# Side-chain recognition between a minibinder and ribosomal protein bS16

The target was small ribosomal subunit protein bS16 from Planctomycetota.

Target sequence: MAVMIRMVRMGRRNRAFFRVRASDRRAAAGGRFLEELGYVDPIEKDPAKAVSLKKDRIEYWLSRGAQPSATVRSLLKKQGIGTSAKA

Starting binder sequence: DELERMVEALETEEEMDELIFLVTFVGRQAGDKKRFNKLMDRIMKKVKAAGSKDLENFVEEYMSQFNQ

A model of the two together, with the target as the first chain:
């Protein structure tokens, strides 16, 4: 089973937000998932409210070999969550 | 440069959906409307090539809200 960390668009058409989930790579992004890892609101101006991520759970899945999508990887790096590889 | 690379590498609608968010999020934090609009124009070209009307509407909606 290949686990990915992906974003899933939720909410209403003029007020979309994204949930971050650990899920099987073969599953649809909006389908079955293993764990909710947080949410992201792109419209929220306050960065403290715009991103709510379960850092410990995300790091757990990463340690188990889960692969974040390219966008999630970039987001986690910006949030200082353990996606950086030591050179 | 990273965002531009990600835009050029887009292949699936799922990737497009996520990148539309990331470009919007980065643009709001930096306040760089010019970069935001440039990246979204590139994404729109990919979305149109994929034939997804849902994603076209999504891009247009975010561009409208951001440029207010």
């Amino acid at each position: 089973m290949a686990v990915m960390i992906r974003m899933v668009r939720m909410g209403r058409r003029n007020r979309a937000f994204f949930r971050v989930r650990a899920s099987d790579r073969r599953a649809a992004a909006g389908g079955r998932f293993l764990e909710e890892l947080g949410y992201v609101d792109p419209i929220e101006k306050d960065p403290a409210k715009a991103v709510s991520l379960k850092k410990d759970r995300i790091e757990y899945w990463l340690s188990r070999g889960a692969q974040p999508s390219a966008t999630v990887r970039s987001l986690l790096k910006k949030q200082g969550i353990g996606t950086s590889a030591k050179a | 440069d990273e965002l531009e690379r990600m835009v050029e590498a887009l292949e699936t609608e799922e990737e497009m959906d996520e990148l539309i968010f990331l470009v919007t999020f980065v643009g709001r934090q930096a306040g760089d409307k010019k970069r935001f609009n440039k990246l979204m124009d590139r994404i729109m070209k990919k979305v149109k090539a994929a034939g997804s009307k849902d994603l076209e509407n999504f891009v247009e909606e975010y561009m409208s809200q951001f440029n207010q």

All structures and binding effects described here were predicted by computation, and none was measured.

## 1. Glu61→Met

Glu61, in binder helix 4, lay against the target's loop residue Asn14. With Glu61→Met included, the binder was predicted to track the starting design closely. Methionine touched both Arg13 and Asn14 of the target, but the added loop contact apparently counted for little. The starting design remained the reference.

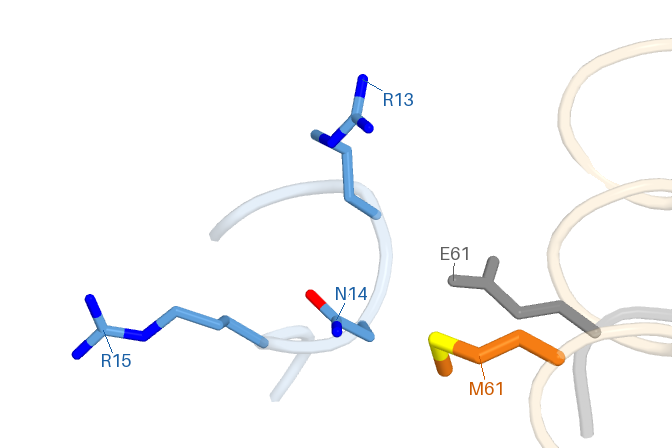
Glu61→Met, with the old side chain gray, the new one orange, and target Arg13, Asn14 and Arg15 blue. In every panel, a dashed line is a polar contact in that particular model; some don't hold up in repeat predictions, and the text doesn't count them.

## 2. Phe25→Tyr + Arg28→Val

In binder helix 2, Phe25 rested on target Val51 and Leu75, while Arg28 grazed target Pro42, Ile43 and Lys45. These substitutions reinforced the predicted interaction, and the design became the reference. Tyr25 met target Pro42 and Val51 and hydrogen-bonded to Gln79, while Val28 settled against target Ile43 and Lys45. Binder Gln29 also gained a hydrogen bond to the target's Glu44 backbone. The added hydroxyl, the removal of a positive charge near Lys45, or both may have helped.

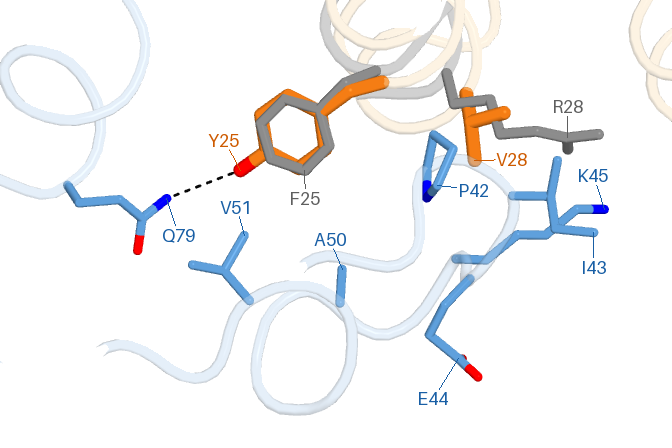
Phe25→Tyr + Arg28→Val among target Pro42, Ile43, Lys45, Val51 and Gln79.

## 3. Met6→Ser + Glu61→Tyr

Met6, in binder helix 1, covered target Ala70 and Thr71, and Glu61 touched target Asn14. For this pair, predicted binding was lower than for the reference. Ser6 made no lasting contact, and binder Glu14 lost its salt bridge to target Arg6. Tyr61 reached target Arg13 and hydrogen-bonded to the Asn14 backbone, which probably could not offset the losses.

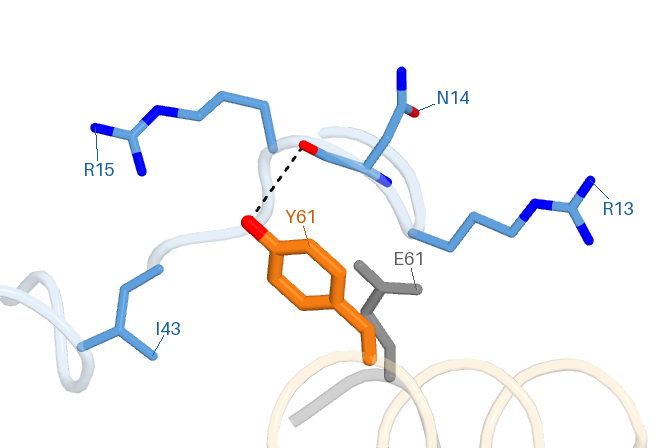
Glu61→Tyr beside target Arg13, Asn14, Arg15 and Ile43.

## 4. Asp17→Tyr + Glu61→Met

Asp17, in binder helix 2, formed a salt bridge with target Arg9 and touched target Phe18, while Glu61 adjoined target Asn14. With both substitutions, the binder was expected to underperform the reference. Tyr17 touched only Arg9, and Met61 stayed on Asn14. Since Glu61→Met alone had been neutral in the starting design, the likelier cause was an aromatic ring ill suited to these target strands.

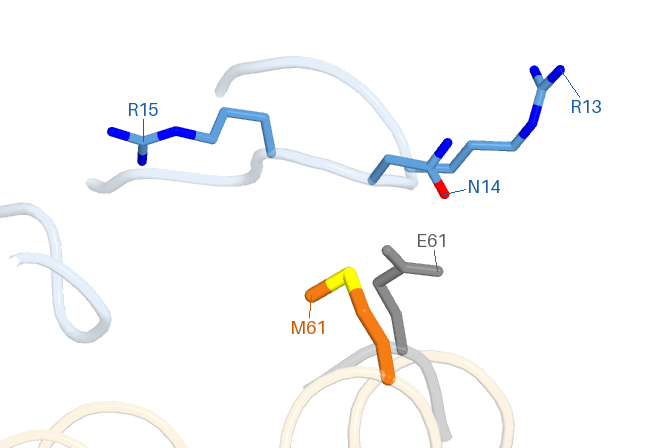
Glu61→Met near target Arg13, Asn14 and Arg15.

## 5. Met6→Tyr + Asp17→Phe

Aromatic rings replaced binder Met6, which lay on target Ala70 and Thr71, and binder Asp17, which met target Arg9 and Phe18. The modelled interaction was severely undermined. The binder could not be placed reliably on the target, so no contacts were available to explain the result.

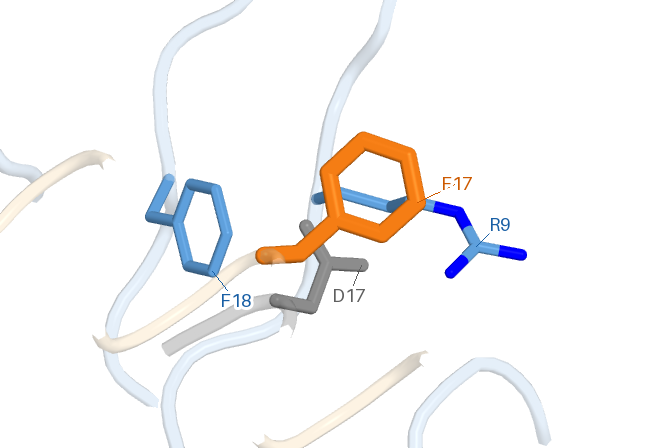
Asp17→Phe with target Arg9 and Phe18.

## 6. Glu18→Asp + Leu22→Lys

In binder helix 2, Glu18 lay against target Met7 and Thr71 and hydrogen-bonded to Ser69 and the Met7 backbone. Binder Leu22 also touched Thr71. For these substitutions, computed binding was lower. Asp18 kept only the Thr71 contact, and Lys22 merely brushed target Thr71 and Ser74. Aspartate was probably too short for the hydrogen bonds, although the loss of leucine's nonpolar contact may also have mattered.

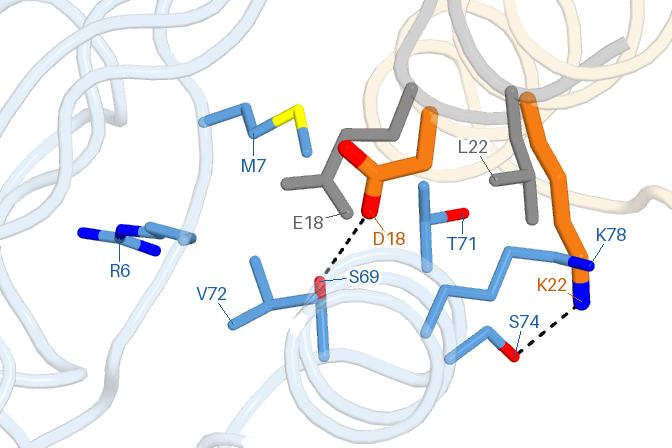
Glu18→Asp + Leu22→Lys facing target Met7, Ser69, Thr71 and Ser74.

## 7. Tyr62→Met

Tyr62, in binder helix 4, touched target Ala16, Pro42 and Ile43 and hydrogen-bonded to the Ala16 backbone. With Tyr62→Met, the binder was predicted to outbind the reference, and it took over that role. Met62 retained Pro42 and Ile43 without the hydrogen bond, while binder Phe58 gained contact with Ala16. A flexible, nonpolar chain may have fitted between these loops more easily than a rigid ring.

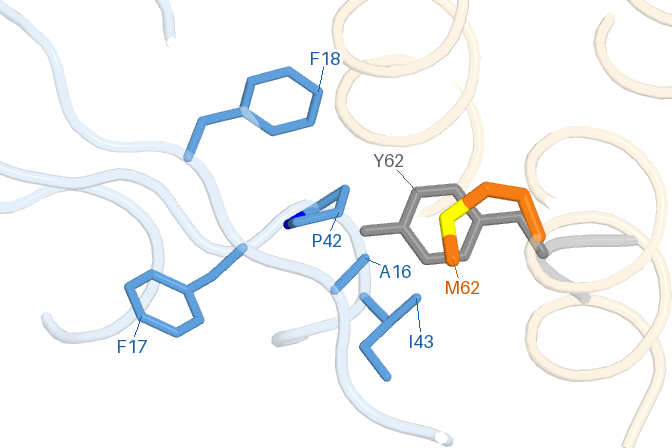
Tyr62→Met amid target Ala16, Phe18, Pro42 and Ile43.

## 8. Asp17→Ser + Phe21→Gly

Binder Asp17 paired with target Arg9, and Phe21, one helical turn away, spread across target Met7, Phe18, Val40, Pro42 and Leu75. Owing to these substitutions, the predicted interaction was greatly reinforced, and the design became the reference.

Ser17 and Gly21 scarcely reached the target, but contacts appeared elsewhere. Binder Glu2 formed a salt bridge with target Lys78, Met6 reached target Ser74, and Leu22 met target Leu75. Removing bulk may have let the helices seat more favorably, despite glycine's usual cost to helix stability. Neither substitution was tested alone.

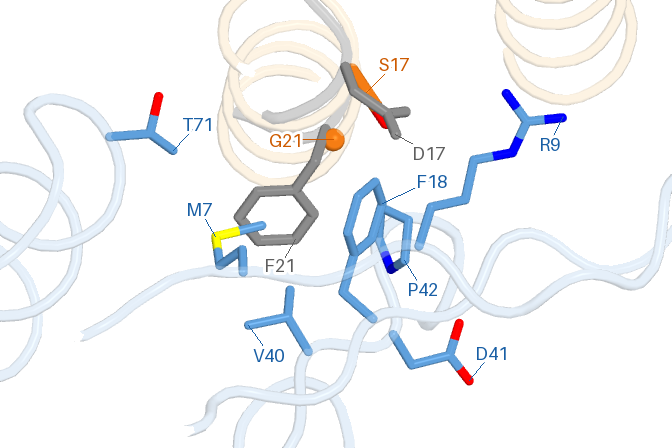
Asp17→Ser + Phe21→Gly opposite target Met7, Arg9, Phe18, Val40 and Pro42.

## 9. Glu2→Asp + Phe58→Val

Glu2, in binder helix 1, bonded to target Ser74 and Lys78, while Phe58, in helix 4, covered target Arg9, Ala16 and Phe18. For this pair, predicted binding held steady, and the reference stayed. Asp2 had no stable partner and Val58 touched only Arg9, which suggested that the lost contacts were dispensable.

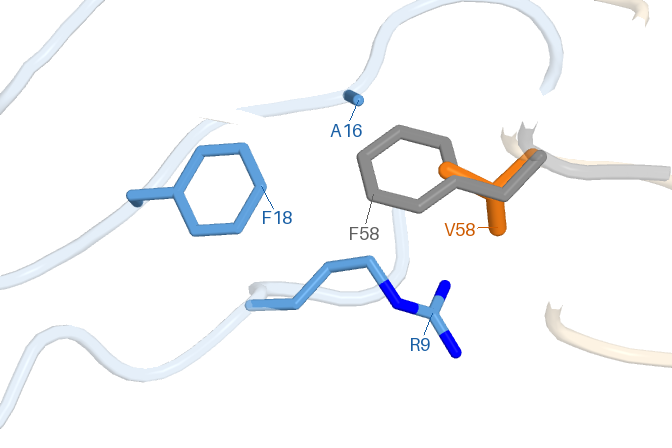
Phe58→Val beside target Arg9, Ala16 and Phe18.

## 10. Leu22→Ser + Gln29→Glu

Binder Leu22 leaned on target Thr71 and Leu75. Farther along helix 2, Gln29 touched target Pro47 and hydrogen-bonded to the Glu44 backbone. With both replaced, the binder was expected to fall far short of the reference. Ser22 hardly met the target, while Glu29 paired with target Lys78, whose salt bridge to binder Glu2 disappeared. Lost hydrophobic contact could have been responsible, as could the exchange of a hydrogen-donating amide for a carboxylate.

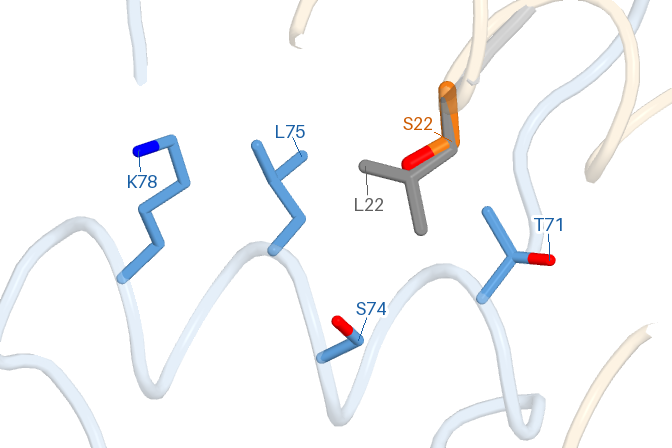
Leu22→Ser facing target Thr71, Ser74, Leu75 and Lys78.

## 11. Glu18→Gln

In the reference, binder Glu18 touched target Met7 and Thr71 and hydrogen-bonded to Ser69. Glu18→Gln left the modelled interaction essentially undisturbed and was not carried forward. Glutamine preserved those contacts and added a hydrogen bond to the Met7 backbone. Length and polarity thus seemed more important here than charge.

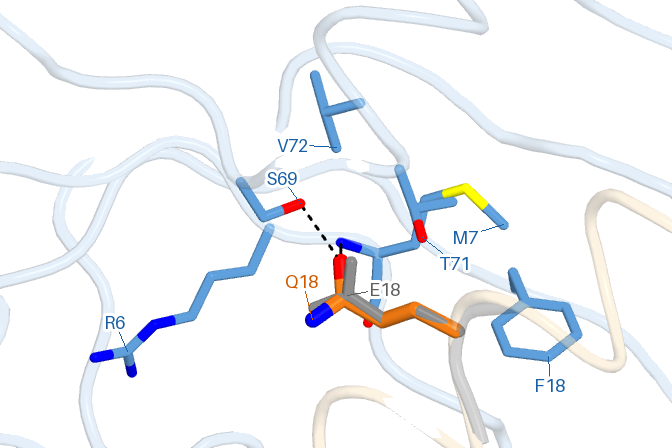
Glu18→Gln among target Arg6, Met7, Ser69 and Thr71.

## 12. Val28→Ile + Asp54→Ser

Binder Val28 rested on target Ile43 and Lys45, and Asp54, in helix 4, formed a salt bridge with target Arg9. For these substitutions, computed binding was about level, leaving the reference in place. Ile28 kept the same partners. Ser54 largely withdrew from Arg9, but binder Glu61 took up the salt bridge, perhaps compensating.

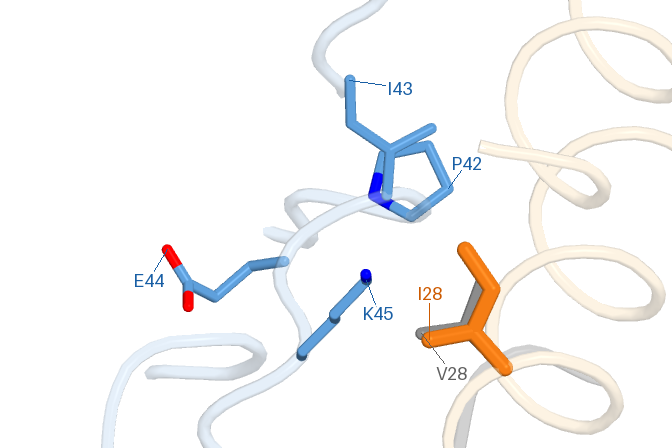
Val28→Ile along target Pro42, Ile43, Glu44 and Lys45.

## 13. Glu18→Val

Valine replaced binder Glu18, the neighbor of target Met7 and Thr71 and hydrogen-bond partner of Ser69. With Glu18→Val, the binder was predicted to underperform the reference by a wide margin. Val18 still touched Met7 and Thr71 but could not bond to Ser69, and binder Glu14 lost its salt bridge to target Arg6. Nonpolar contact alone apparently did not satisfy this site.

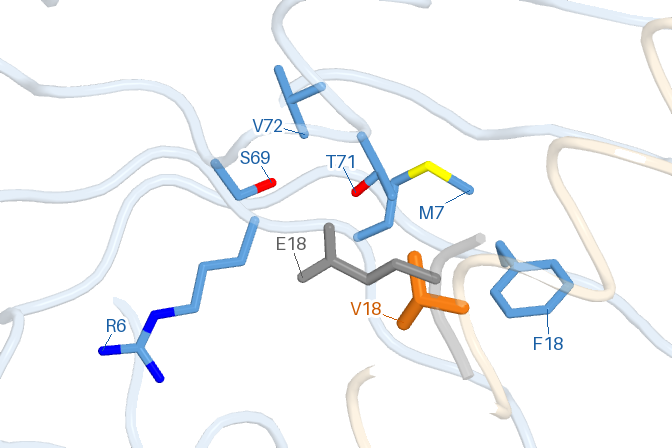
Glu18→Val near target Arg6, Met7, Ser69 and Thr71.

## 14. Glu18→Trp

The same binder glutamate, set among target Met7, Ser69 and Thr71, was next changed to tryptophan. This substitution strongly undermined the predicted interaction. Trp18 touched all of these and target Arg6, and hydrogen-bonded to the Met7 backbone but not to Ser69. Binder Glu14 lost its salt bridge to Arg6, and Leu22 parted from target Leu75, suggesting that the large ring disturbed its neighbors.

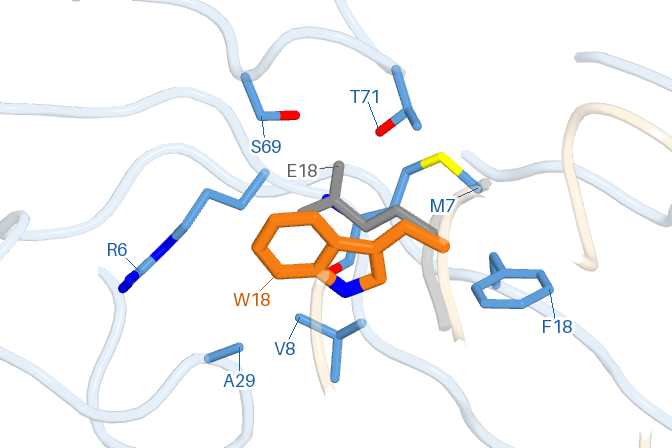
Glu18→Trp against target Arg6, Met7, Ser69 and Thr71.

## 15. Gln65→Met

Gln65, in binder helix 4, lay on target Ile43. For Gln65→Met, expected binding was steady, and the reference was retained. Methionine kept that contact while binder Met62 lost its own with Ile43, so the more hydrophobic side chain may have brought no net gain in burial.

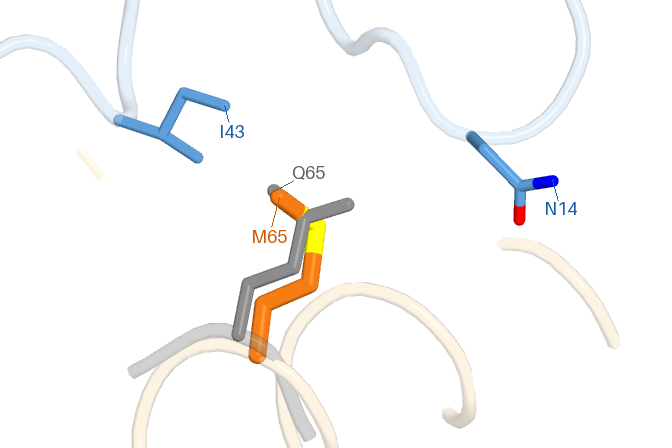
Gln65→Met with target Asn14 and Ile43.

## 16. Met6→His + Asp54→Gln

Binder Met6 spanned target Ala70, Thr71 and Ser74, and Asp54 paired with target Arg9. Carrying both substitutions, the binder was predicted to trail the reference. His6 no longer reached Ser74, Gln54 had no consistent partner, and binder Glu2 lost its salt bridge to target Lys78. Because binder Glu61 again paired with Arg9, as in design 12, histidine's poorer fit along the target helix seemed the likelier cause, though it was not isolated.

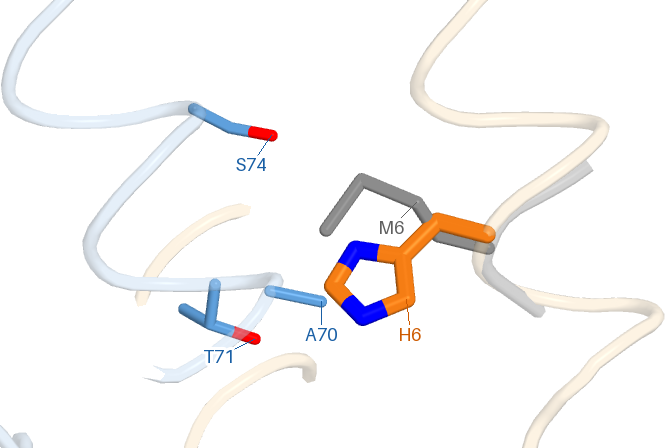
Met6→His beside target Ala70, Thr71 and Ser74.

## 17. Ser17→Thr + Tyr25→Ile

Binder Ser17 only skimmed target Arg9 and Phe18, whereas Tyr25 contacted target Pro42, Ala50 and Val51 and hydrogen-bonded to Gln79. Together, the substitutions undermined the computed interaction. Thr17 touched Arg9, while Ile25 met target Val40 and Pro42 but lost tyrosine's other partners. The shorter reach and missing hydroxyl at position 25 offered a plausible explanation, although added bulk at position 17 could have contributed.

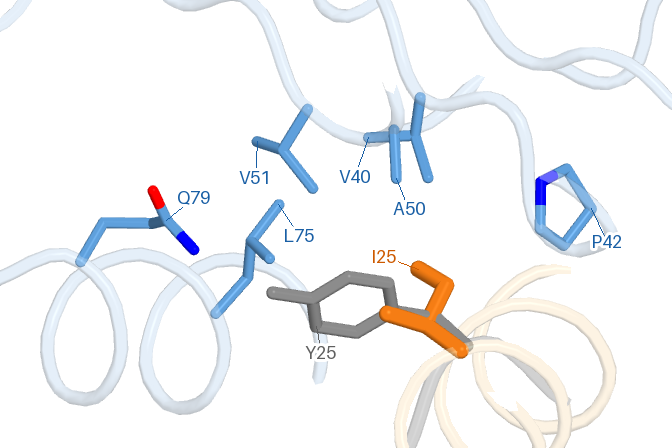
Tyr25→Ile among target Val40, Pro42, Ala50, Val51 and Gln79.

## The final design and the target's preferences

Design 8 was the best overall, with a confidently modelled interface and far better predicted binding than the start. It carried Asp17→Ser + Phe21→Gly + Phe25→Tyr + Arg28→Val + Tyr62→Met.

Final binder sequence: DELERMVEALETEEEMSELIGLVTYVGVQAGDKKRFNKLMDRIMKKVKAAGSKDLENFVEEMMSQFNQ

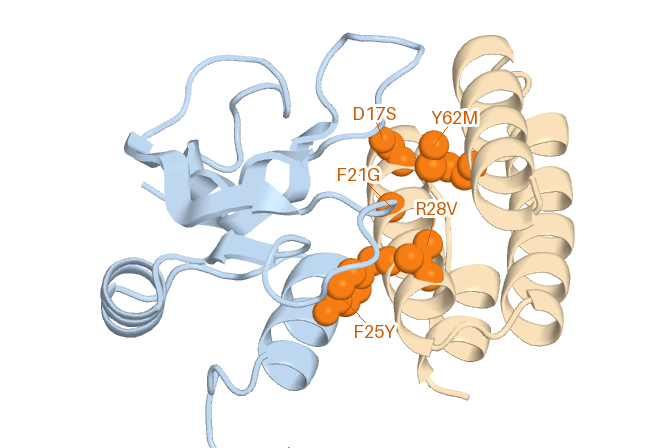
The final complex, with the target pale blue, the binder pale orange, and side chains that differ from the start as orange spheres.

The predictions favored an interface centered on binder helix 2. Position 18 gave the clearest evidence, calling for glutamate or glutamine able to hydrogen-bond to target Ser69. Paired substitutions supported small residues at 17 and 21, leucine at 22 against target Thr71 and Leu75, tyrosine at 25 reaching target Gln79, a branched nonpolar residue at 28, and glutamine at 29 for the target's Glu44 backbone. On the flanking binder helices, methionine was favored at 6 and 62, while positions 2, 54, 58, 61 and 65 each tolerated some change.

The predictions argued against valine or tryptophan at binder position 18. With less certainty, because the substitutions came in pairs, they also disfavored aspartate there, aromatic rings at 17, polar residues at 22, and replacement of binder Met6, Tyr25 or Gln29. Overall, this target appeared to reward side chains of the right size and hydrogen-bonding reach more than added bulk.